# What Makes a Binder Better Against a Caulobacter Transcriptional Regulator

The target is a transcriptional regulator from an unclassified Caulobacter, and the chain used here may be only one domain of it. The binder is a minibinder, a small protein of 63 residues.

Target sequence: MPRRDDPGFDDDIVRFVVSDLRTVWALELLLLMKGAPDRVWTDVALTAELRANLGMVGEILKRLQTLGLAVCDGEGWAYRAANAELDALCARTEGAYRQKPFAMISLIGRGHDALRDLADAFRLKGKEP

Starting binder sequence: PPPPLSPEERREIIAAARAEIMQYEALLIRGKKSDEDDSPGYREVKQQLQNLKRELREFLAAN

This is the structural model for those sequences.
């Protein structure tokens, strides 16, 4: 009977950051691009700005594109929400993150999507014969 | 039985885990500079980082 009153985030924000974005990397990449909506970024420039890993940034950009939050036009990547509802969700998520950054970071880490995938690589492969 | 991971798959998992560790470390440094280090969320993120480091160490030992 878990209660989710500790962070106080709206349910749609929780689903968005835990289930759709899945990692703090994805959240920070999204908000970096959203904060400069007219800018087109190379993956190298995004990697440098976030002090990240190029391969990881590429994977996150593809996820953001699948989610309808980023587009690639052959010269680079830009923030583009597929609809106004999704754009508004990103804005509300940005506000919540600025108010309680470590509450949101910890919430994303509790989701364990990335950690579960790593653990599954050990355990399910060993079970699979 | 077939091997559980290709060399490329293993390298990508390790690189992703190391990058995540580095991000958490950078976030914690930023939070300490912003006086967030008293918050329950900050303490939980520290624990999540320790858990991730342990899991990576166990993964490396197994592969």
């Amino acid at each position: 009977m878990p209660r989710r009153d500790d962070p106080g985030f709206d349910d749609d924000i929780v689903r968005f950051v835990v289930s759709d974005l899945r990692t703090v990397w994805a959240l920070e990449l999204l908000l970096l691009m959203k904060g400069a909506p007219d800018r087109v970024w190379t993956d190298v420039a995004l990697t440098a700005e976030l002090r990240a890993n190029l391969g990881m940034v590429g994977e996150i950009l593809k996820r953001l594109q699948t989610l309808g939050l980023a587009v690639c036009d052959g010269e680079g990547w830009a923030y583009r929400a597929a609809n106004a509802e999704l754009d508004a969700l990103c804005a509300r998520t940005e506000g919540a993150y600025r108010q309680k950054p470590f509450a949101m970071i910890s919430l994303i880490g509790r989701g364990h999507d990335a950690l579960r995938d790593l653990a599954d690589a050990f355990r399910l492969k060993g079970k699979e014969p | 039985p077939p091997p559980p991971l290709s060399p490329e798959e293993r390298r990508e998992i390790i690189a992703a885990a190391r990058a995540e560790i580095m991000q958490y470390e950078a976030l914690l440094i930023r939070g300490k500079k912003s006086d967030e280090d008293d918050s329950p969320g900050y303490r939980e993120v520290k624990q999540q980082l320790q858990n991730l480091k342990r899991e990576l160490r166990e993964f490396l030992a197994a592969n």

The binding site is mostly helical. Its greasy part includes the target's W25, M56, F102, I105, L115, L118, A119 and F122. Charged and polar residues surround it, among them E28, N53, E59, S106, R110 and R123.

The starting binder meets this site with two helices and the loop between them. On helix 1, I13 packs against the target's L118, Q23 packs on V24 and W25 and hydrogen-bonds to W25, L27 packs on F102 and I105, and R30 forms a salt bridge with E28. The loop residue E36 touches F102. On helix 2, Y42 packs on F102, V45 on F102, I105 and S106, E44 pairs with R110, and Q48 hydrogen-bonds to the backbone of S106.

All the structures and binding effects described here are computed predictions; none has been measured. Each trial is compared with the reference, the best design so far, which at first is the starting binder.

## 1. Q to E at position 23, with G to A at position 41

Which better describes this double variant: a stronger binder than the reference, or a weaker one? A much weaker one, by prediction, so the reference stays unchanged. In the reference, the binder's Q23 packs on the target's V24 and W25 and hydrogen-bonds to W25. E23 keeps only the packing on W25 and sits near the target's E28. Two negative charges close together probably hurt, though A41, which packs on F102 and A103, changes at the same time and the loss can't be assigned to either.

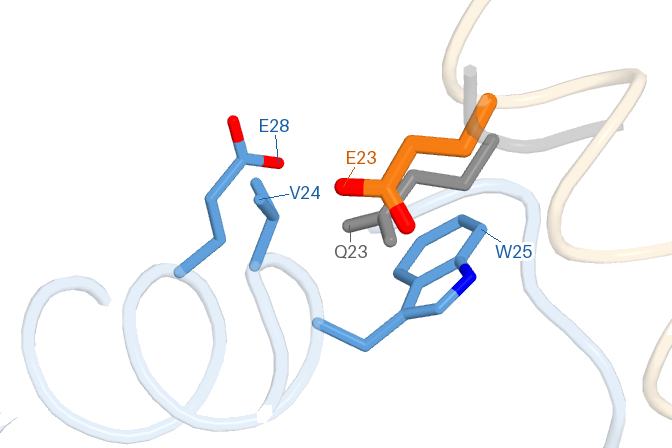
Q to E at position 23, with the old side chain in gray, the new one in orange and the target's V24, W25 and E28 in blue. The close-ups each come from a single predicted structure, whose polar contacts are dashed; a bond that most other predictions lack is treated as absent in the text.

## 2. Q to N at position 48

Should this replacement go into the affinity-maturation round? No; it is predicted to undermine binding, and the reference stands. On helix 2, Q48 hydrogen-bonds to the backbone of the target's S106 and packs on G109. N48 loses both and only grazes L115. N carries the same amide on a shorter side chain, so reach is the likely problem. A new contact between the binder's E20 and the target's A114 doesn't make up for it.

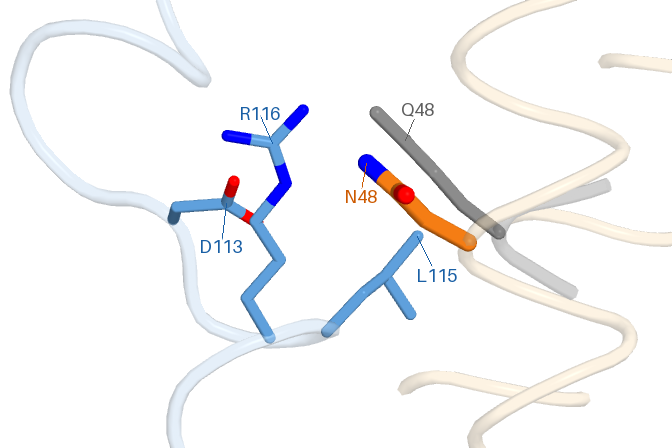
Q to N at position 48, with the old binder laid onto the new pose and the target's D113, L115 and R116 drawn.

## 3. P to E at position 4, with G to M at position 31

Should this pair be considered a gain-of-binding variant? No, it is predicted to lose binding, and by a large margin; the reference is kept. P4 lies in the leading loop with no lasting contact to the target, and G31, near the end of helix 1, only brushes F102. The model finds no trustworthy placement for the variant, so its contacts can't be read. M is far bulkier than G, which may matter here, but the two replacements are not separated.

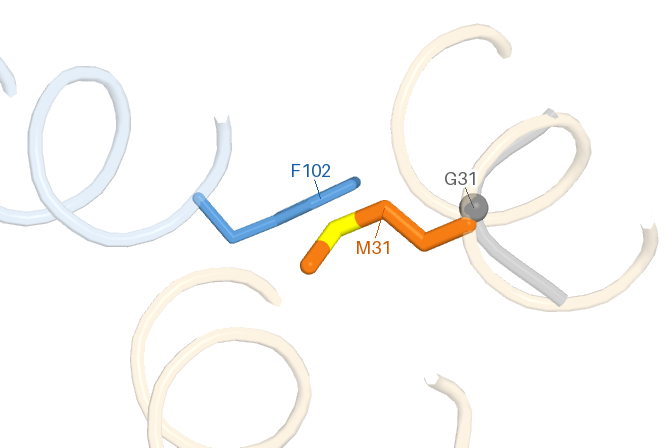
G to M at position 31, with the variant laid onto the earlier design's pose and the target's F102 drawn.

## 4. G to N at position 41, with Q to Y at position 48

Consider these two together. Do they raise, lower or preserve binding to the target? They preserve it, by prediction, and the reference doesn't change. Y48 gives up the hydrogen bond to the S106 backbone and the packing on G109, and packs on A114 instead. N41 packs on F102 and A103, which G41 hardly touched. Elsewhere, the binder's Y24 reaches I105, L28 reaches F102, and R30 hydrogen-bonds to the target's Y97. The gains and losses seem to offset one another.

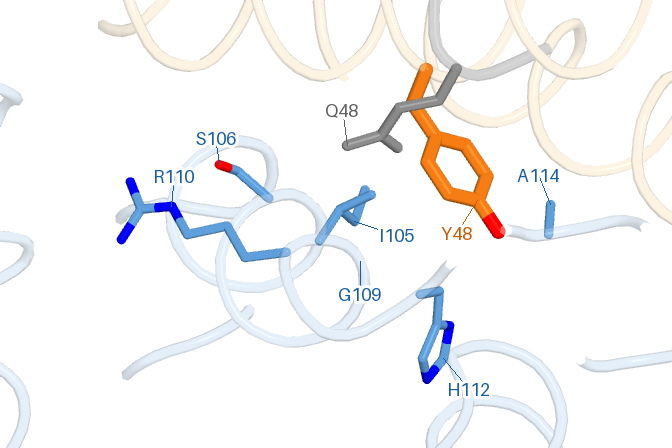
Q to Y at position 48, with the target's I105, S106, G109, R110, H112 and A114 drawn.

## 5. G to V at position 41, with Q to F at position 48

Claim: this double variant is a better binder than the reference. Agree or disagree? Disagree; it is predicted to bind far worse, and the reference holds. V41 packs on F102, A103 and S106, and F48 still packs on G109, but the hydrogen bond from position 48 to the S106 backbone is gone. F can't form a side-chain hydrogen bond, which may contribute. The binder's E44 now hydrogen-bonds to S106 rather than packing on it. The contacts alone don't explain so large a drop.

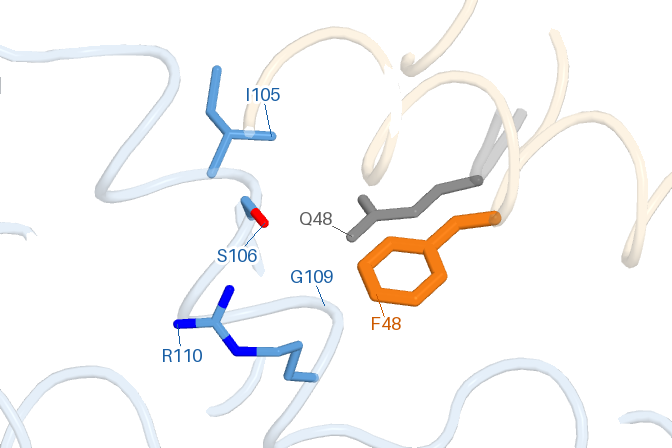
Q to F at position 48, with the target's I105, S106, G109 and R110 drawn.

## 6. R to H at position 30, with E to D at position 36

Is this pair a stronger binder than the reference, or a weaker one? A weaker one, according to the prediction, and the reference remains. R30 forms a salt bridge with the target's E28, while H30 makes no lasting contact. D36 keeps the packing on F102 that E36 had, and the binder's L28 joins it there. Loss of the charge pair is a plausible cause, but the trial doesn't isolate it.

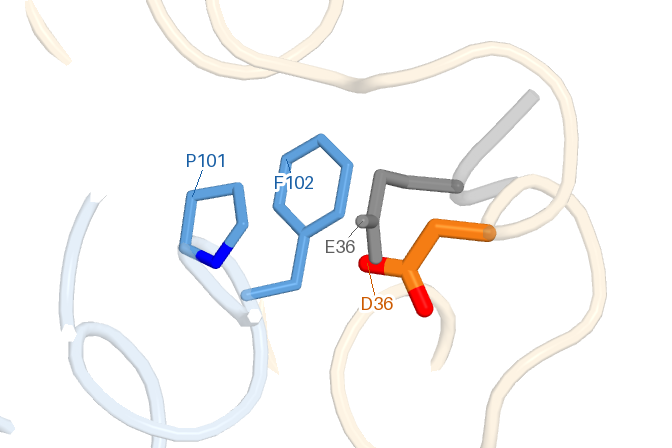
E to D at position 36, with the old binder laid onto the new pose and the target's P101 and F102 drawn.

## 7. E to P at position 20

Would this replacement merit a place in the affinity-maturation round? No; the prediction is that it weakens binding, so the reference is retained. E20 sits on helix 1 and only grazes W25 and A114. P20 packs on W25, yet the binder's Q23 loses V24 and R30 loses its salt bridge with E28. P fits poorly inside a helix, so a disturbed helix 1 is a reasonable inference.

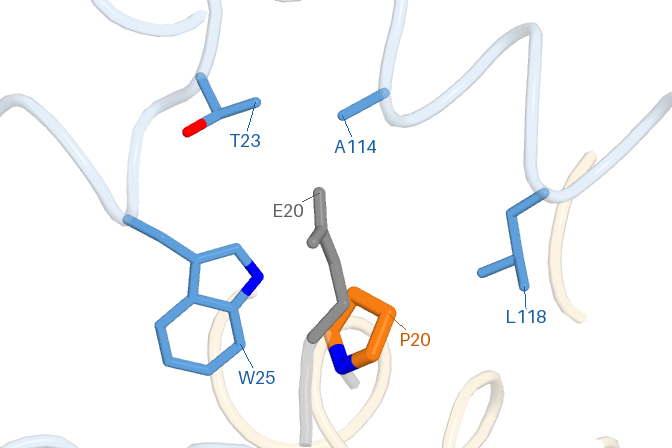
E to P at position 20, with the target's T23, W25, A114 and L118 drawn.

## 8. E to I at position 20, with Y to T at position 42

Does this pair count as a gain-of-binding variant? No, a large loss is predicted, and the reference is unchanged. E20 has only slight contact with the target, whereas Y42, on helix 2, packs on F102. The variant has no reliable modelled pose, so its new contacts are unknown. T is smaller than Y and lacks its aromatic ring, which could weaken the hold on F102, but I20 may share the blame.

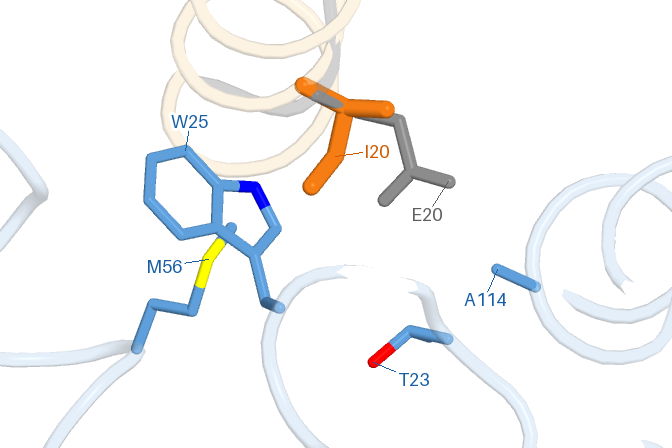
E to I at position 20, with the variant laid onto the earlier design's pose and the target's T23, W25, M56 and A114 drawn.

## 9. F to W at position 59

Does this replacement raise, lower or preserve binding? It preserves it, by prediction, and the reference carries on as before. F59 lies near the end of helix 2 without a lasting target contact. W59, which is larger, packs on the target's L115. That extra contact brings no predicted advantage, a reminder that added contact is not the same as added affinity.

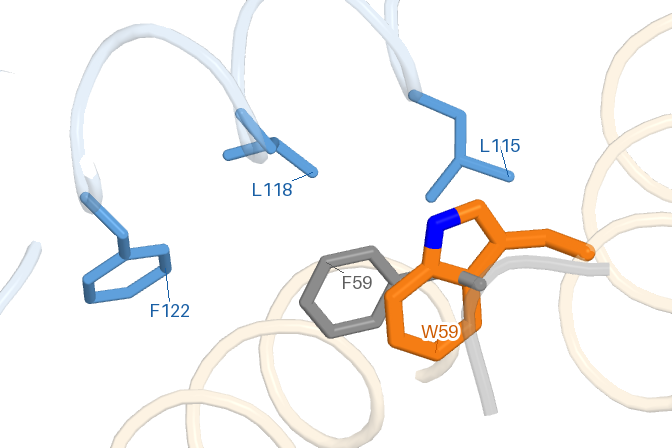
F to W at position 59, with the target's L115, L118 and F122 drawn.

## 10. A to I at position 19, with G to T at position 41

Claim: this pair binds better than the reference. Agree or disagree? Disagree; the prediction is for weaker binding, and the reference stays. I19 packs on W25, N53 and M56, where A19 made only light contact. T41 packs on F102 and A103 and hydrogen-bonds to the backbone of A103. The binder's P2 and E9 also gain R123 and F122. Everything listed is a gain, so the contacts don't explain the result.

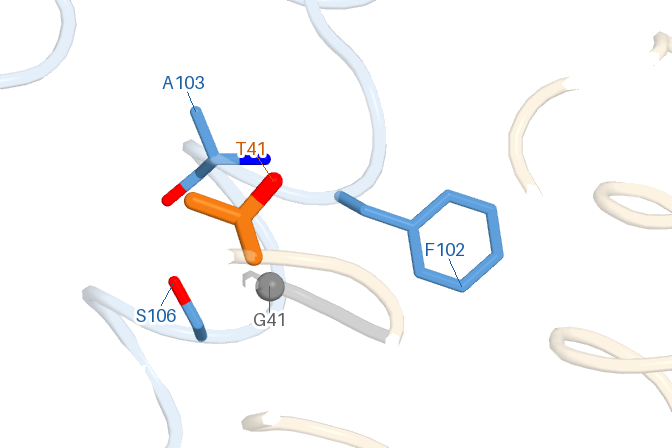
G to T at position 41, with the target's F102, A103 and S106 drawn.

## 11. Y to D at position 42

Which describes this single replacement better, a stronger binder or a weaker one? A much weaker one, as predicted, and the reference is kept. Y42 packs on the target's F102. With D42 the model settles on no dependable pose. D is small and charged, a poor likely substitute for an aromatic ring beside F102.

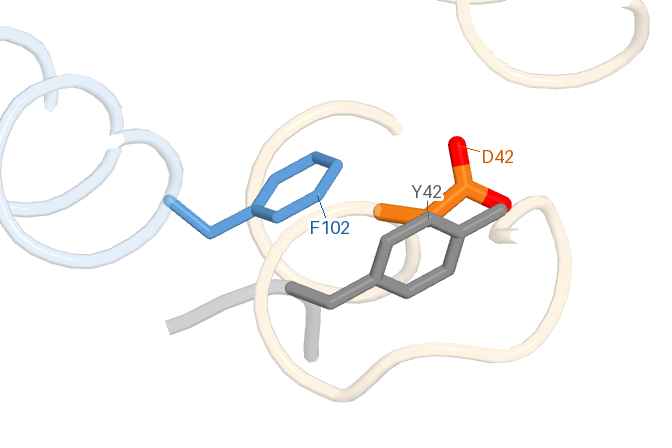
Y to D at position 42, with the target's F102 drawn.

## 12. Y to I at position 42

Should this one go forward to affinity maturation? No; it too is predicted to reduce binding, and the reference is unaltered. I42 still packs on F102, the binder's L28 joins it, and R30 hydrogen-bonds to Y97. Greasiness alone therefore seems insufficient at this position; the aromatic ring of Y may be what I can't replace.

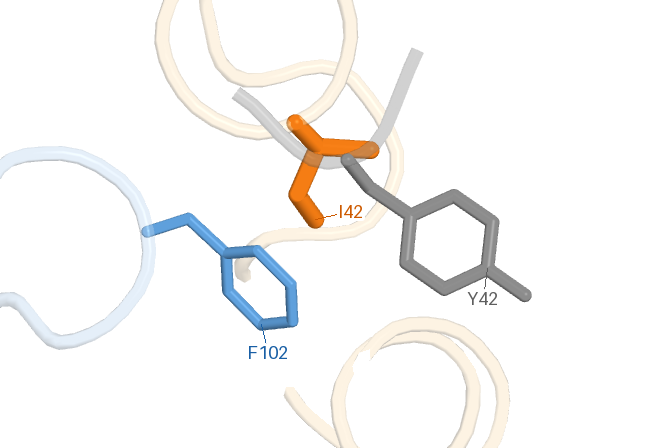
Y to I at position 42, with the target's F102 drawn.

## 13. A to R at position 16

Should this replacement be considered a gain-of-binding variant? Yes, it is predicted to gain binding, and the design carrying R16 becomes the reference. A16, on helix 1, barely reaches M56. R16 forms a salt bridge with the target's E59, hydrogen-bonds to N53, and packs on N53, M56 and L118. A long, positively charged side chain suits a spot with an acid and a greasy surface within reach.

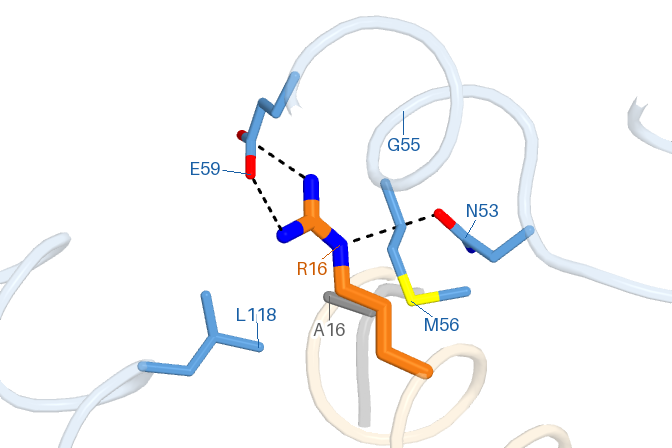
A to R at position 16, with the target's N53, G55, M56, E59 and L118 drawn.

## 14. P to F at position 2

Is binding raised, lowered or preserved by this replacement? Preserved, by prediction, so the R16 design remains the reference. P2 has no lasting target contact in the leading loop. F2 packs on the target's R123, and the binder's L5 does so as well. These additions seem to contribute little at this edge of the site.

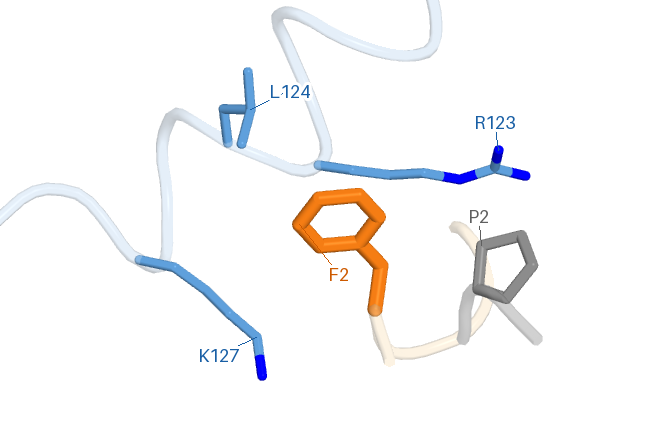
P to F at position 2, with the target's R123, L124 and K127 drawn.

## 15. E to K at position 12, with L to E at position 28

Claim: this pair improves on the reference. Agree or disagree? Disagree; it is predicted to bind far worse, and the reference is not replaced. E12 hydrogen-bonds to the target's N53, and K12 makes no lasting contact. L28 only skims F102, and E28 on the binder loses even that. The binder's L52 gains L115. The lost hydrogen bond may matter, but the two replacements can't be told apart.

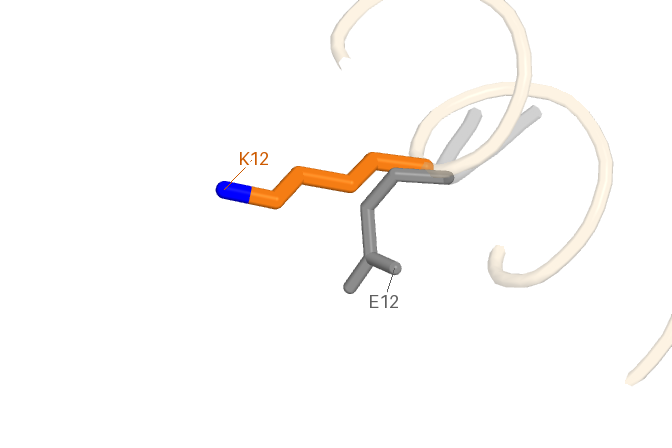
E to K at position 12, with the old binder laid onto the new pose and no target residue close enough to be drawn.

## 16. I to E at position 13

Is the result a stronger binder than the reference or a weaker one? A far weaker one, by prediction, and the reference stays put. I13 packs on the target's L118, A119 and F122. E13 keeps none of these contacts, though the binder's L52 picks up L115. Putting a charge where a greasy side chain met a greasy patch is the likely fault.

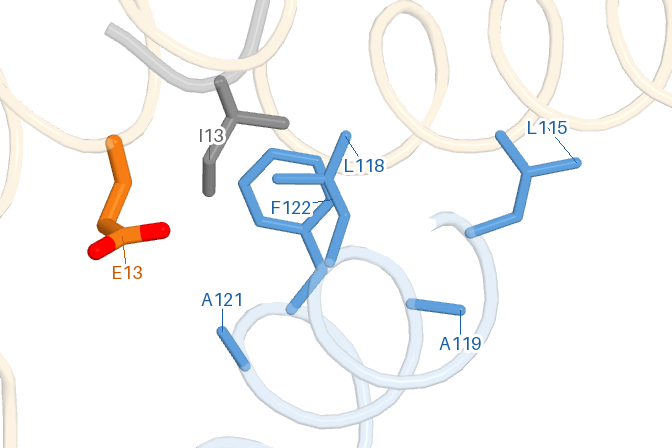
I to E at position 13, with the target's L115, L118, A119, A121 and F122 drawn.

## 17. A to E at position 15, with L to F at position 27

Do these two belong in the affinity-maturation round? Yes; together they are predicted to boost binding, and the reference now carries E15 and F27 as well as R16. E15 hydrogen-bonds to the target's N53, which A15 barely touched. F27 keeps L27's packing on F102 and I105 and adds V24. Meanwhile the binder's Q23 loses V24 and its hydrogen bond to W25. The larger aromatic side chain may help, but the credit is shared.

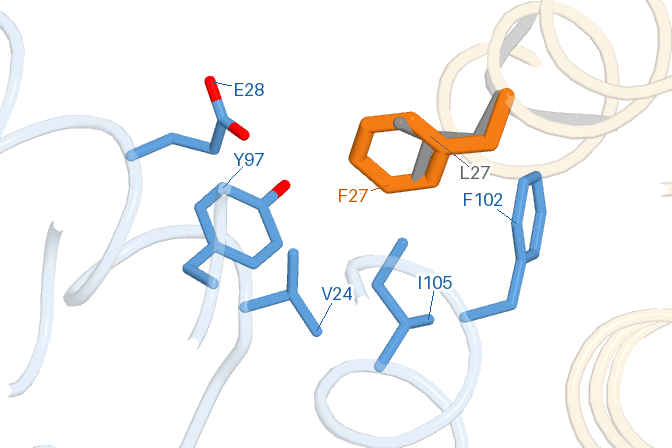
L to F at position 27, with the target's V24, E28, Y97, F102 and I105 drawn.

## 18. S to I at position 6, with Q to M at position 23

Is this pair a gain-of-binding variant? No, binding is predicted to be neutral, and the reference is not updated. Position 6 has no lasting target contact before or after. Q23 packs on W25, and M23 packs on both V24 and W25. An uncharged, flexible side chain appears tolerable at position 23, with no evident benefit from the wider contact.

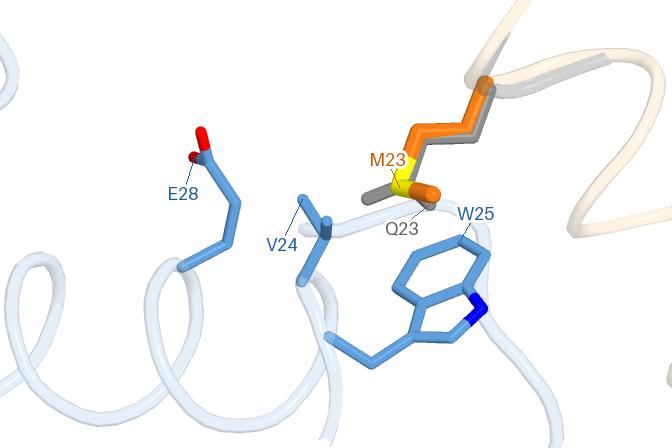
Q to M at position 23, with the target's V24, W25 and E28 drawn.

## 19. L to F at position 5, with E to S at position 20

Does this pair raise, lower or preserve binding? It raises it, by prediction, and the design with F5 and S20 becomes the reference. L5 packs on the target's R123; F5 packs on R123 and A119. E20 only grazes W25 and A114, while S20 hydrogen-bonds to W25. The binder's R16 also gains F122. Both replacements improve local contacts, so neither can claim the gain alone.

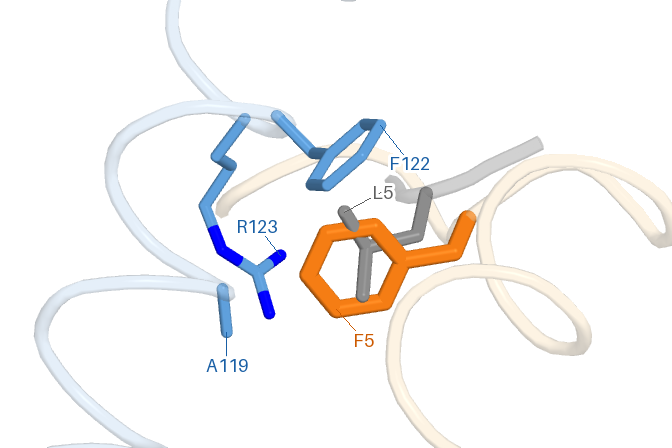
L to F at position 5, with the target's A119, F122 and R123 drawn.

## The best design

The best design is the one from trial 19, carrying F5, E15, R16, S20 and F27. It is predicted to bind far better than the starting binder, with a confidently modelled interface.

Final binder sequence: PPPPFSPEERREIIERARASIMQYEAFLIRGKKSDEDDSPGYREVKQQLQNLKRELREFLAAN

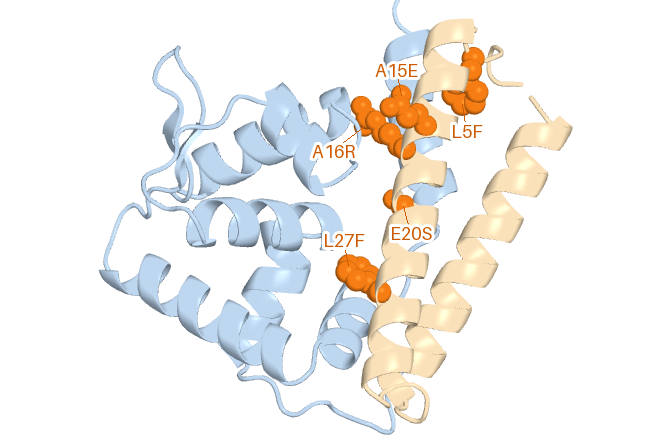
The whole final complex, with the target in pale blue, the binder in pale orange and the side chains that differ from the start as orange spheres.

## What this target wants from a binder

The predictions favor a greasy core on helix 1. Position 13 needs an uncharged, greasy side chain such as I against L115, L118, A119 and F122; E there is costly. Position 27 suits F against V24, F102 and I105, though its benefit was seen only alongside E15.

Around that core, polarity should match the target. R at position 16 is the clearest single gain, answering E59 and N53. E at positions 12 and 15 can hydrogen-bond to N53, with less certainty about how much each contributes. At position 20, S comes with a gain in company with F5, while P is unfavorable. Position 23 accepts Q or M, but E near the target's E28 looks risky.

On helix 2, keep Y at position 42 against F102: D and I each weaken predicted binding on their own. Q at position 48 is a sound choice, since N is too short to keep its contacts; Y was neutral only together with N41. Replacements of G41 bring extra contacts but never a predicted gain, always in combination with another change.

Finally, don't judge a replacement by contact alone. W59 and F2 both add packing without predicted benefit. The predictions favor contacts that match the target in charge, size and greasiness over contacts that are merely more numerous.